The target is the ADP-ribose pyrophosphatase YjhB, a NUDIX family protein from Actinomycetes: MSTRANPTVDVCVLLTREDGRVLLGQRTGTGFADGQFGIPGGHLEEGESVAQGAARELKEEVGVFIDPADLECAHVAHHRNDQGQTRIGFFFTTTRWQGTPTNMEPDLCSGLSWVNPADLSTNTIPYIATIIDRIRSGEVFSVHGWDGAH

The starting design is a 69-residue minibinder: MSEFIRELKEILRSLWERKQAGEKLTEKEEKEYNFLKKQLSDYKGGGSNGPTEETLKRRWKEFREKLKQ

The site on the target combines strand residues (Arg27, Gly41 to His43, His79, Asn81), helical residues (Glu61, Tyr127) and loops that include Phe32 and Met104 to Leu108. The binder's first helix lies against target Glu105 to Leu108, while its second helix and the following loop reach Arg27, His43 and the surface around His79. All structures and outcomes are computed, not measured, with each replacement judged from a modelled interface. The starting design serves as the first lead.

The first candidate, p.Gly45Ala, has lower predicted affinity. In the binder loop after helix 2, the backbones of Gly45 and Lys44 both hydrogen-bond to target Arg27. With alanine, both bonds disappear, although binder Asp42 gains a salt bridge to that arginine. In this setting, the added methyl group may disturb the loop's fit.

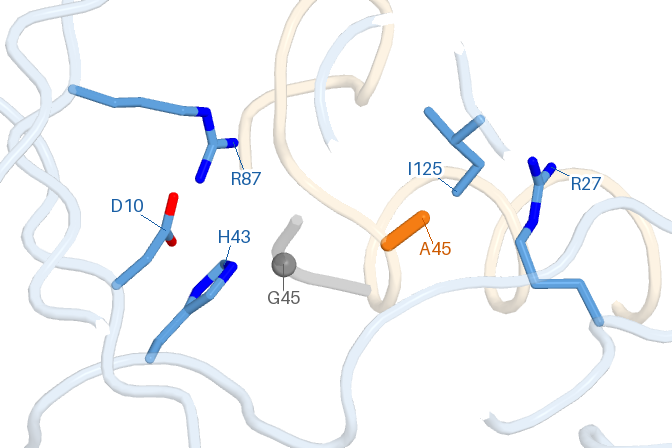
The p.Gly45Ala replacement near target Arg27 and His43, with the old residue in gray, the new one in orange and target residues in blue. Here and below, any dashes link polar atoms that lie close in one sampled model; the text follows the consensus of the predictions, so the two can differ.

With p.Tyr43Phe, predicted affinity is essentially unchanged. Removing the hydroxyl from this helix 2 residue costs a side-chain hydrogen bond to target His43, but the packing and backbone hydrogen bond to that histidine remain. The hydroxyl appears dispensable.

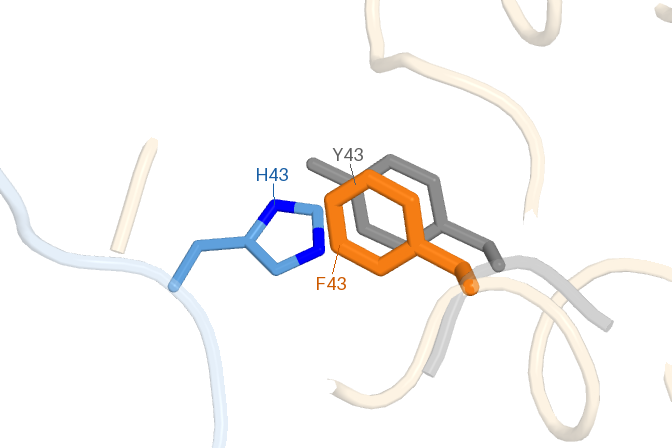
The p.Tyr43Phe replacement beside target His43.

The candidate p.Gly47Asn is a comparable predicted binder to the current lead. Glycine at this loop position only grazes target Arg27, and asparagine merely brushes Arg27 and Arg87, so its amide finds no steady partner.

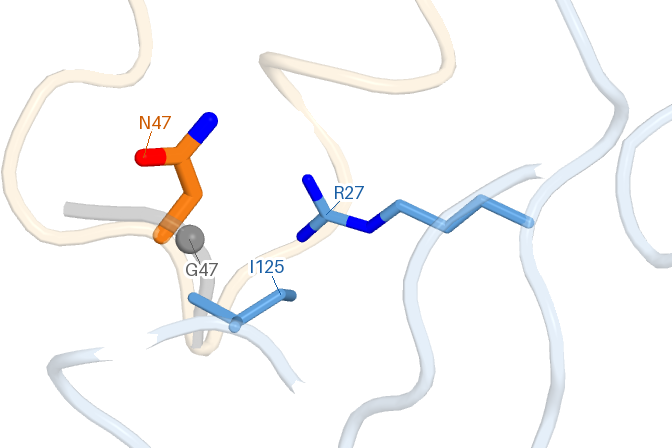
The p.Gly47Asn replacement with target Arg27 and Ile125.

For p.Leu40Asp + p.Lys44Val + p.Ser48Val + p.Asn49Asp, predicted affinity decreases sharply. The complex cannot be placed reliably, so only the old contacts offer clues. Binder Leu40, in helix 2, rests on target Leu108, an unpromising neighbour for a carboxylate. In the loop, valine cannot reproduce the salt bridge from Lys44 to target Glu61, Ser48 normally lies against target His79 and Tyr127, and Asn49 makes little contact. No single replacement can be blamed.

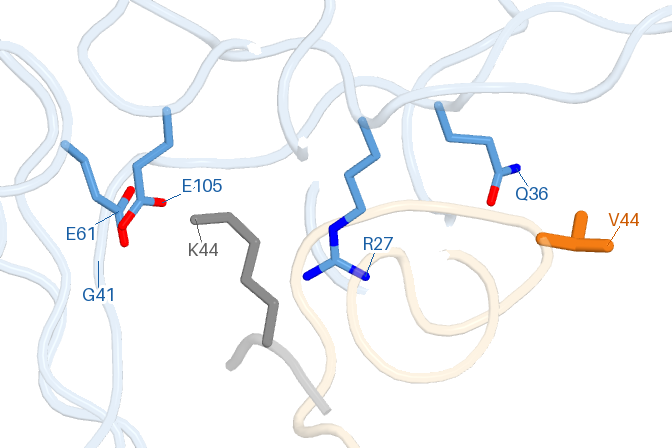
The p.Lys44Val replacement, laid onto the earlier design's pose, near target Arg27, Glu61 and Glu105.

The replacement p.Ser41Asp gives a poorer predicted binder. Serine, in helix 2, has only glancing contact with target Arg27 and Leu108, whereas aspartate packs against Arg27 and bonds to it through the backbone. These added contacts do not explain the decline.

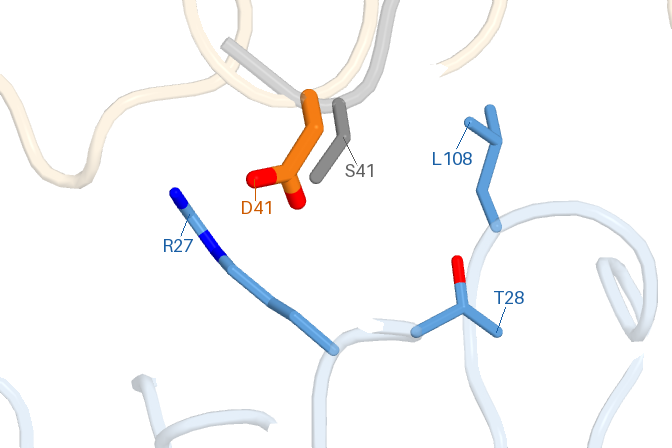
The p.Ser41Asp replacement among target Arg27, Thr28 and Leu108.

Predicted affinity holds steady with p.Gly47Ala. The new methyl group lets the loop lean on target Phe32, binder Asp42 bonds to the Phe32 backbone, and binder Ser41 bonds to target Arg27. However, binder Lys44 and Gly45 lose their backbone bonds to Arg27, and the gains and losses may cancel.

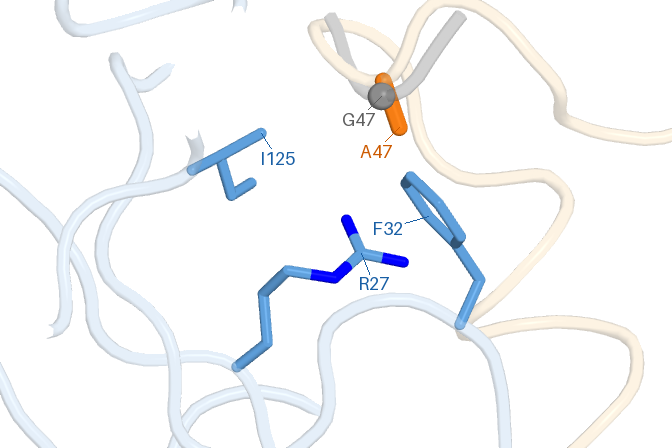
The p.Gly47Ala replacement with target Arg27, Phe32 and Ile125.

The combination p.Met1His + p.Trp16Asn + p.Gly45His + p.Gly50Asp has lower predicted affinity. The binder's first residue loses its backbone bond to target Glu45, as does loop position 45 to target Arg27. In helix 1, asparagine hydrogen-bonds to target Asp107 but gives up the tryptophan's packing on Pro106. A new salt bridge from binder Asp50, in the loop, to Arg27 apparently cannot compensate, though the individual effects are inseparable.

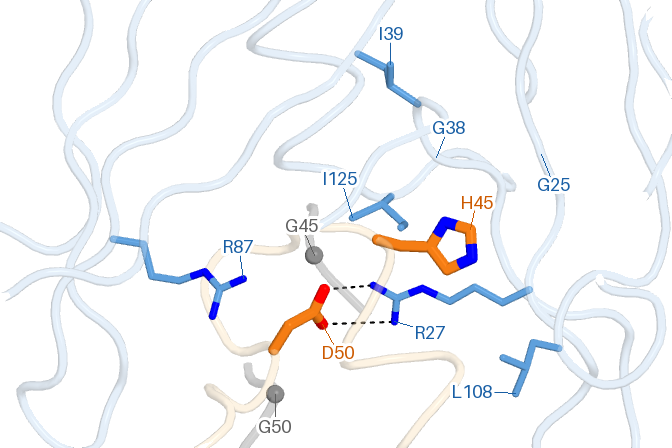
The p.Gly45His and p.Gly50Asp replacements near target Arg27, Ile39 and Arg87.

With p.Tyr43Pro, predicted affinity is much lower, and no dependable binding mode emerges. Proline removes the aromatic ring that lies against target His43. It also lacks an amide hydrogen and restricts the backbone, so it probably distorts the end of helix 2, where the main chain bonds to that histidine.

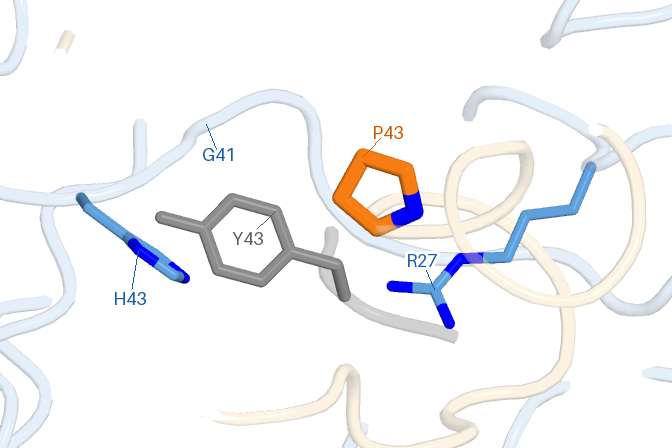
The p.Tyr43Pro replacement, laid onto the earlier design's pose, with target Arg27, Gly41 and His43.

The candidate p.Lys37Met is a poorer predicted binder. Methionine keeps this helix 2 position's packing on target Thr28 and adds contact with Asp107. Placing a nonpolar group beside that carboxylate could be unfavorable, but the contacts give no clear explanation.

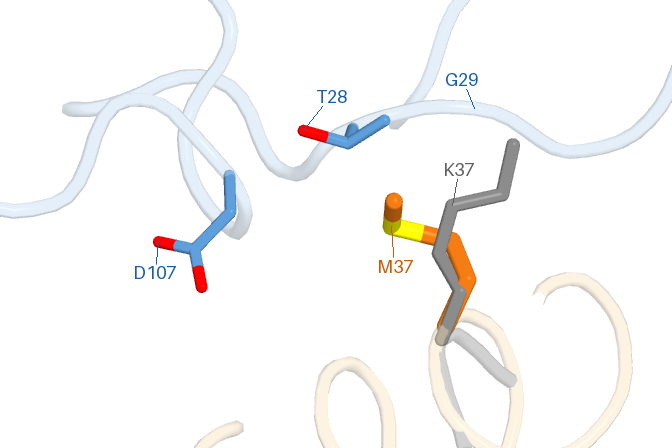
The p.Lys37Met replacement near target Thr28, Gly29 and Asp107.

After p.Arg13His, predicted affinity is about the same. Arginine in helix 1 packs against target Asp107, and histidine hydrogen-bonds to it instead, while binder Lys44 loses its backbone bond to target Arg27. Either polar side chain seems an acceptable partner for the aspartate.

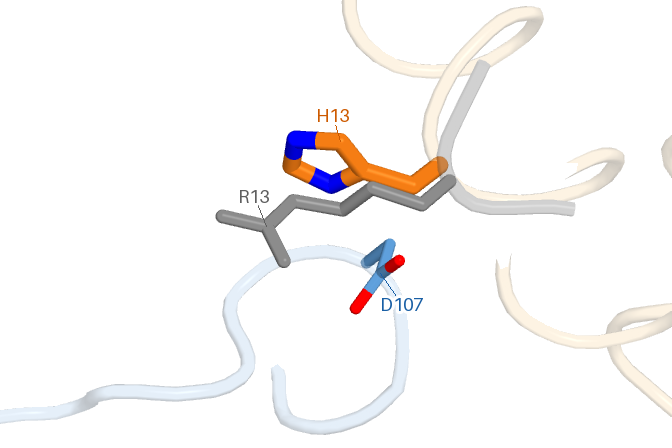
The p.Arg13His replacement beside target Asp107.

Predicted affinity decreases with p.Lys44Ile + p.Gly45Ala + p.Ser48Pro + p.Lys57Glu. Isoleucine forfeits the salt bridge to target Glu61, and positions 44 and 45 both lose their backbone bonds to target Arg27. Proline keeps the packing on target His79 and Tyr127 and adds His144, but drops the backbone bond to Asn81. Binder position 57, in helix 3, has no lasting target contact either way. The loop's lost polar anchors plausibly account for the result together.

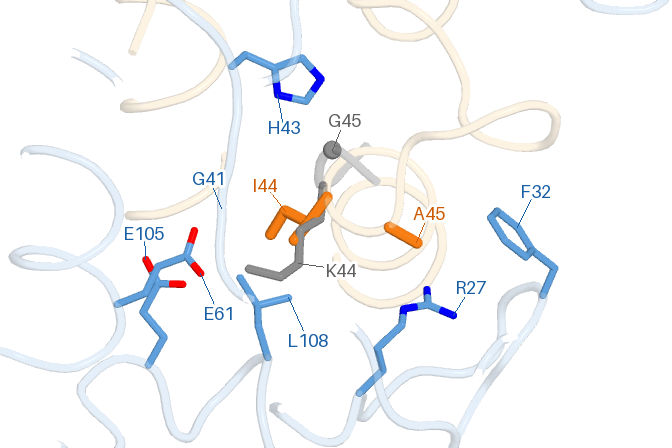
The p.Lys44Ile and p.Gly45Ala replacements near target Arg27, Gly41 and Glu61.

The candidate p.Met1Arg + p.Tyr43Phe + p.Gly45Ala + p.Ser48Leu is a better predicted binder. Leucine presents a larger nonpolar surface to target His79 and Tyr127 while keeping the backbone bond to Asn81. Binder Ala45 now nestles against target Gly41 and Gly42, and Phe43 retains its hold on target His43. Arg1 loses the backbone bond to target Glu45, and Lys44 the one to target Arg27.

Since p.Gly45Ala alone lowers predicted affinity and p.Tyr43Phe alone is neutral, the gain probably involves Leu48, Arg1 or cooperation among the replacements. All four are carried forward in what becomes the current lead.

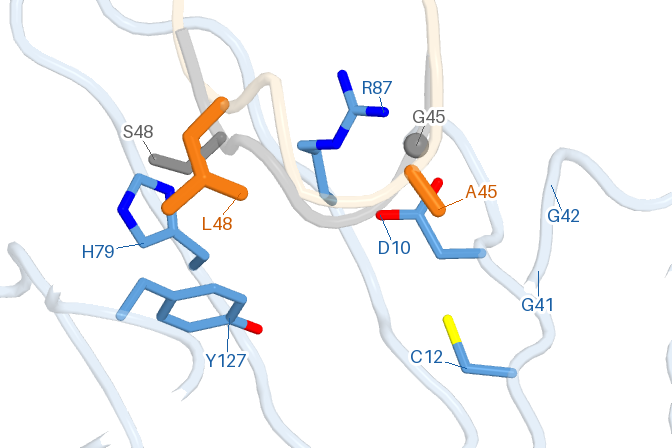
The p.Gly45Ala and p.Ser48Leu replacements with target Gly41, Gly42, His79 and Tyr127.

Against this lead, p.Arg13Gly + p.Phe43Ile + p.Lys44Arg + p.Asn49Val has far lower predicted affinity, and the binder shifts on the target. In the lead, binder Arg13 forms a salt bridge with target Asp107, packs on Pro106 and Asp107, and bonds to the Met104 backbone. Glycine keeps only a backbone bond to Asp107 and may also weaken helix 1. Isoleucine touches target His43 without the backbone bond, and binder Leu48 loses its bond to target Asn81. Arg44 preserves the salt bridges to target Glu61 and Glu105, and Val49 gains packing on target Ile125, so positions 13 and 43 are the likelier, though unproven, causes.

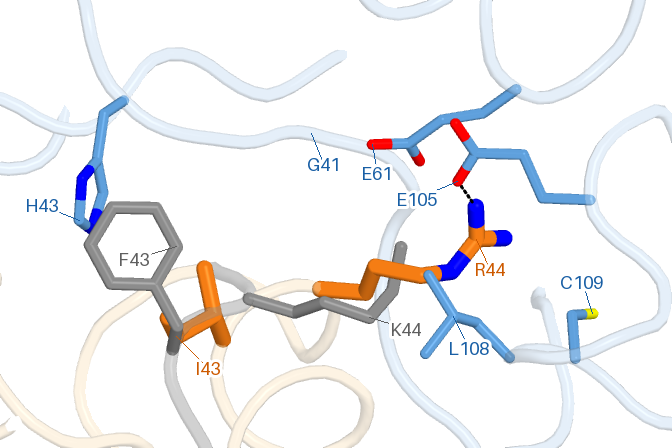
The p.Lys44Arg and p.Phe43Ile replacements with target His43, Glu61, Glu105 and Leu108.

The replacement p.Lys37Ala leaves predicted affinity much as it is. The short side chain gives up packing on target Thr28, while binder Lys44 regains its backbone bond to target Arg27. Neither length nor charge seems essential here, which suggests that lost charge alone does not explain the methionine result.

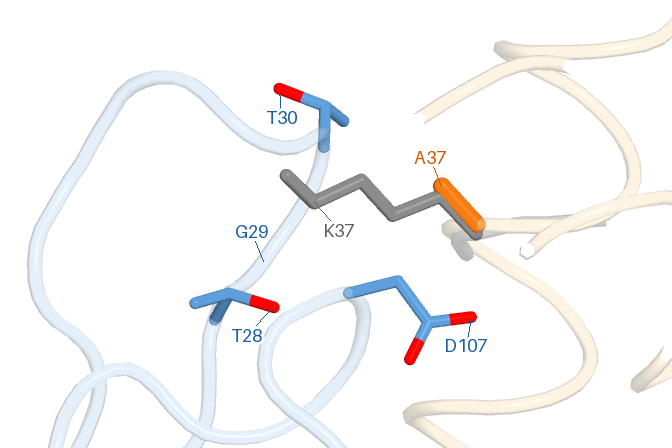
The p.Lys37Ala replacement near target Thr28, Gly29, Thr30 and Asp107.

For p.Phe43Thr, predicted affinity is lower. Threonine still contacts target His43 but loses the backbone bond to it, despite a new main-chain bond between binder Ala45 and target Gly41. Like isoleucine, threonine is β-branched and lacks a flat ring, and it may seat the end of helix 2 less well than an aromatic residue.

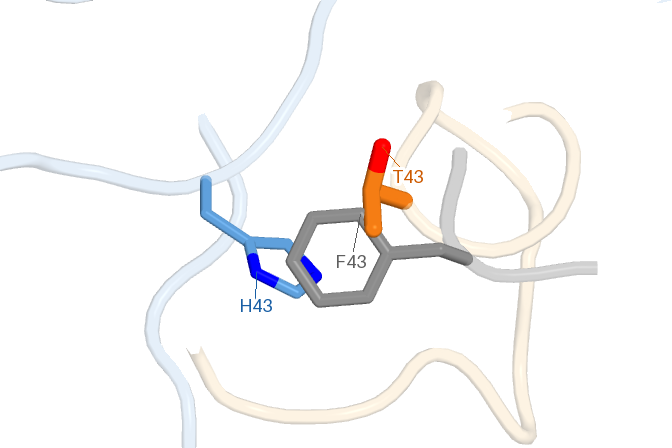
The p.Phe43Thr replacement beside target His43.

When p.Gly47Asn is made in the current lead, predicted affinity increases. Where glycine only skims target Arg27 and Arg87, asparagine now packs against Phe32, and binder Lys44 gains packing on Arg27. The same replacement is neutral in the starting design, so its benefit seems to depend on the remodelled loop. Contact with Phe32 may not be the whole reason, since Ala47 makes it without benefit in the starting design. Asn47 is carried forward.

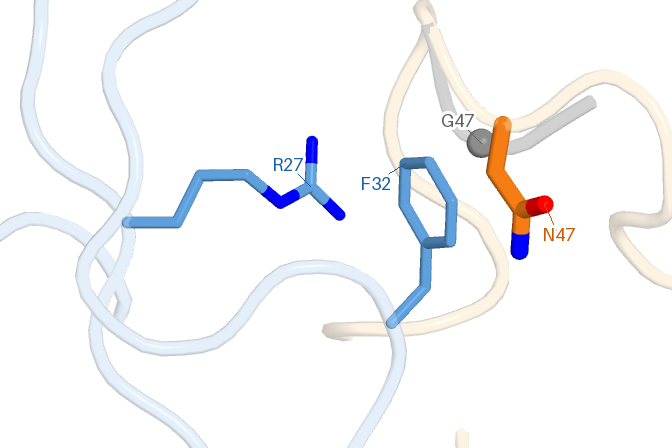
The p.Gly47Asn replacement with target Arg27 and Phe32.

The best design overall is therefore p.Met1Arg + p.Tyr43Phe + p.Gly45Ala + p.Gly47Asn + p.Ser48Leu, with a confidently modelled interface and far higher predicted affinity than the start: RSEFIRELKEILRSLWERKQAGEKLTEKEEKEYNFLKKQLSDFKAGNLNGPTEETLKRRWKEFREKLKQ

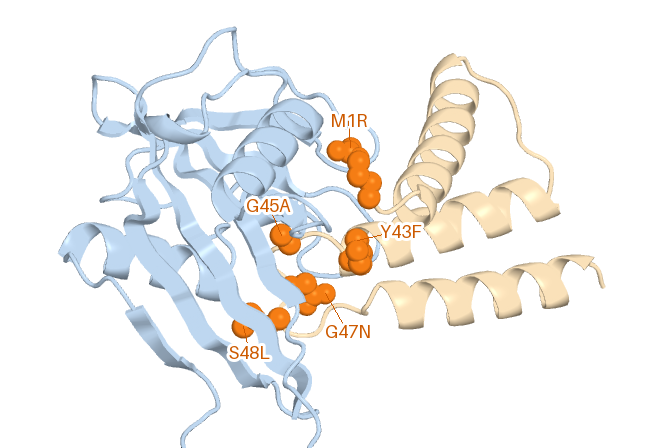
The whole final complex, with the target in pale blue, the binder in pale orange and side chains that differ from the start as orange spheres.

Against this target, the predictions favor an interface carried by the end of helix 2 and the following loop. Binder position 43 is best aromatic, either phenylalanine or tyrosine, with its backbone bonded to target His43. Position 44 suits a long, positively charged side chain that reaches target Glu61 and Glu105. Small Ala45 against target Gly42 and nonpolar Leu48 against target His79 and Tyr127 are favored in combination, and in that setting so is Asn47 against target Phe32. In the final model, binder backbone groups at positions 41 and 45 hold target Arg27, and that at position 48 holds Asn81.

The favored design also covers the target's Met104 to Leu108 loop, with nonpolar binder residues Leu12, Trp16 and Leu40 providing packing, and Lys9 and Arg13 pairing with target Glu105 and Asp107. Binder Arg1 and Arg6 form salt bridges with target Glu45 and Glu60, although both lie near the like charge of Arg56. Most of these roles are not tested singly.

The predictions disfavor proline or threonine at binder position 43, aspartate at 41, methionine at 37, and alanine at 45 as a lone change to the starting loop. With less certainty, because the evidence comes from combinations, they also disfavor nonpolar residues at 44 and the removal of side-chain contacts at 13, 16 or 40. An added contact does not ensure higher predicted affinity, and a loop replacement is best judged together with its neighbours.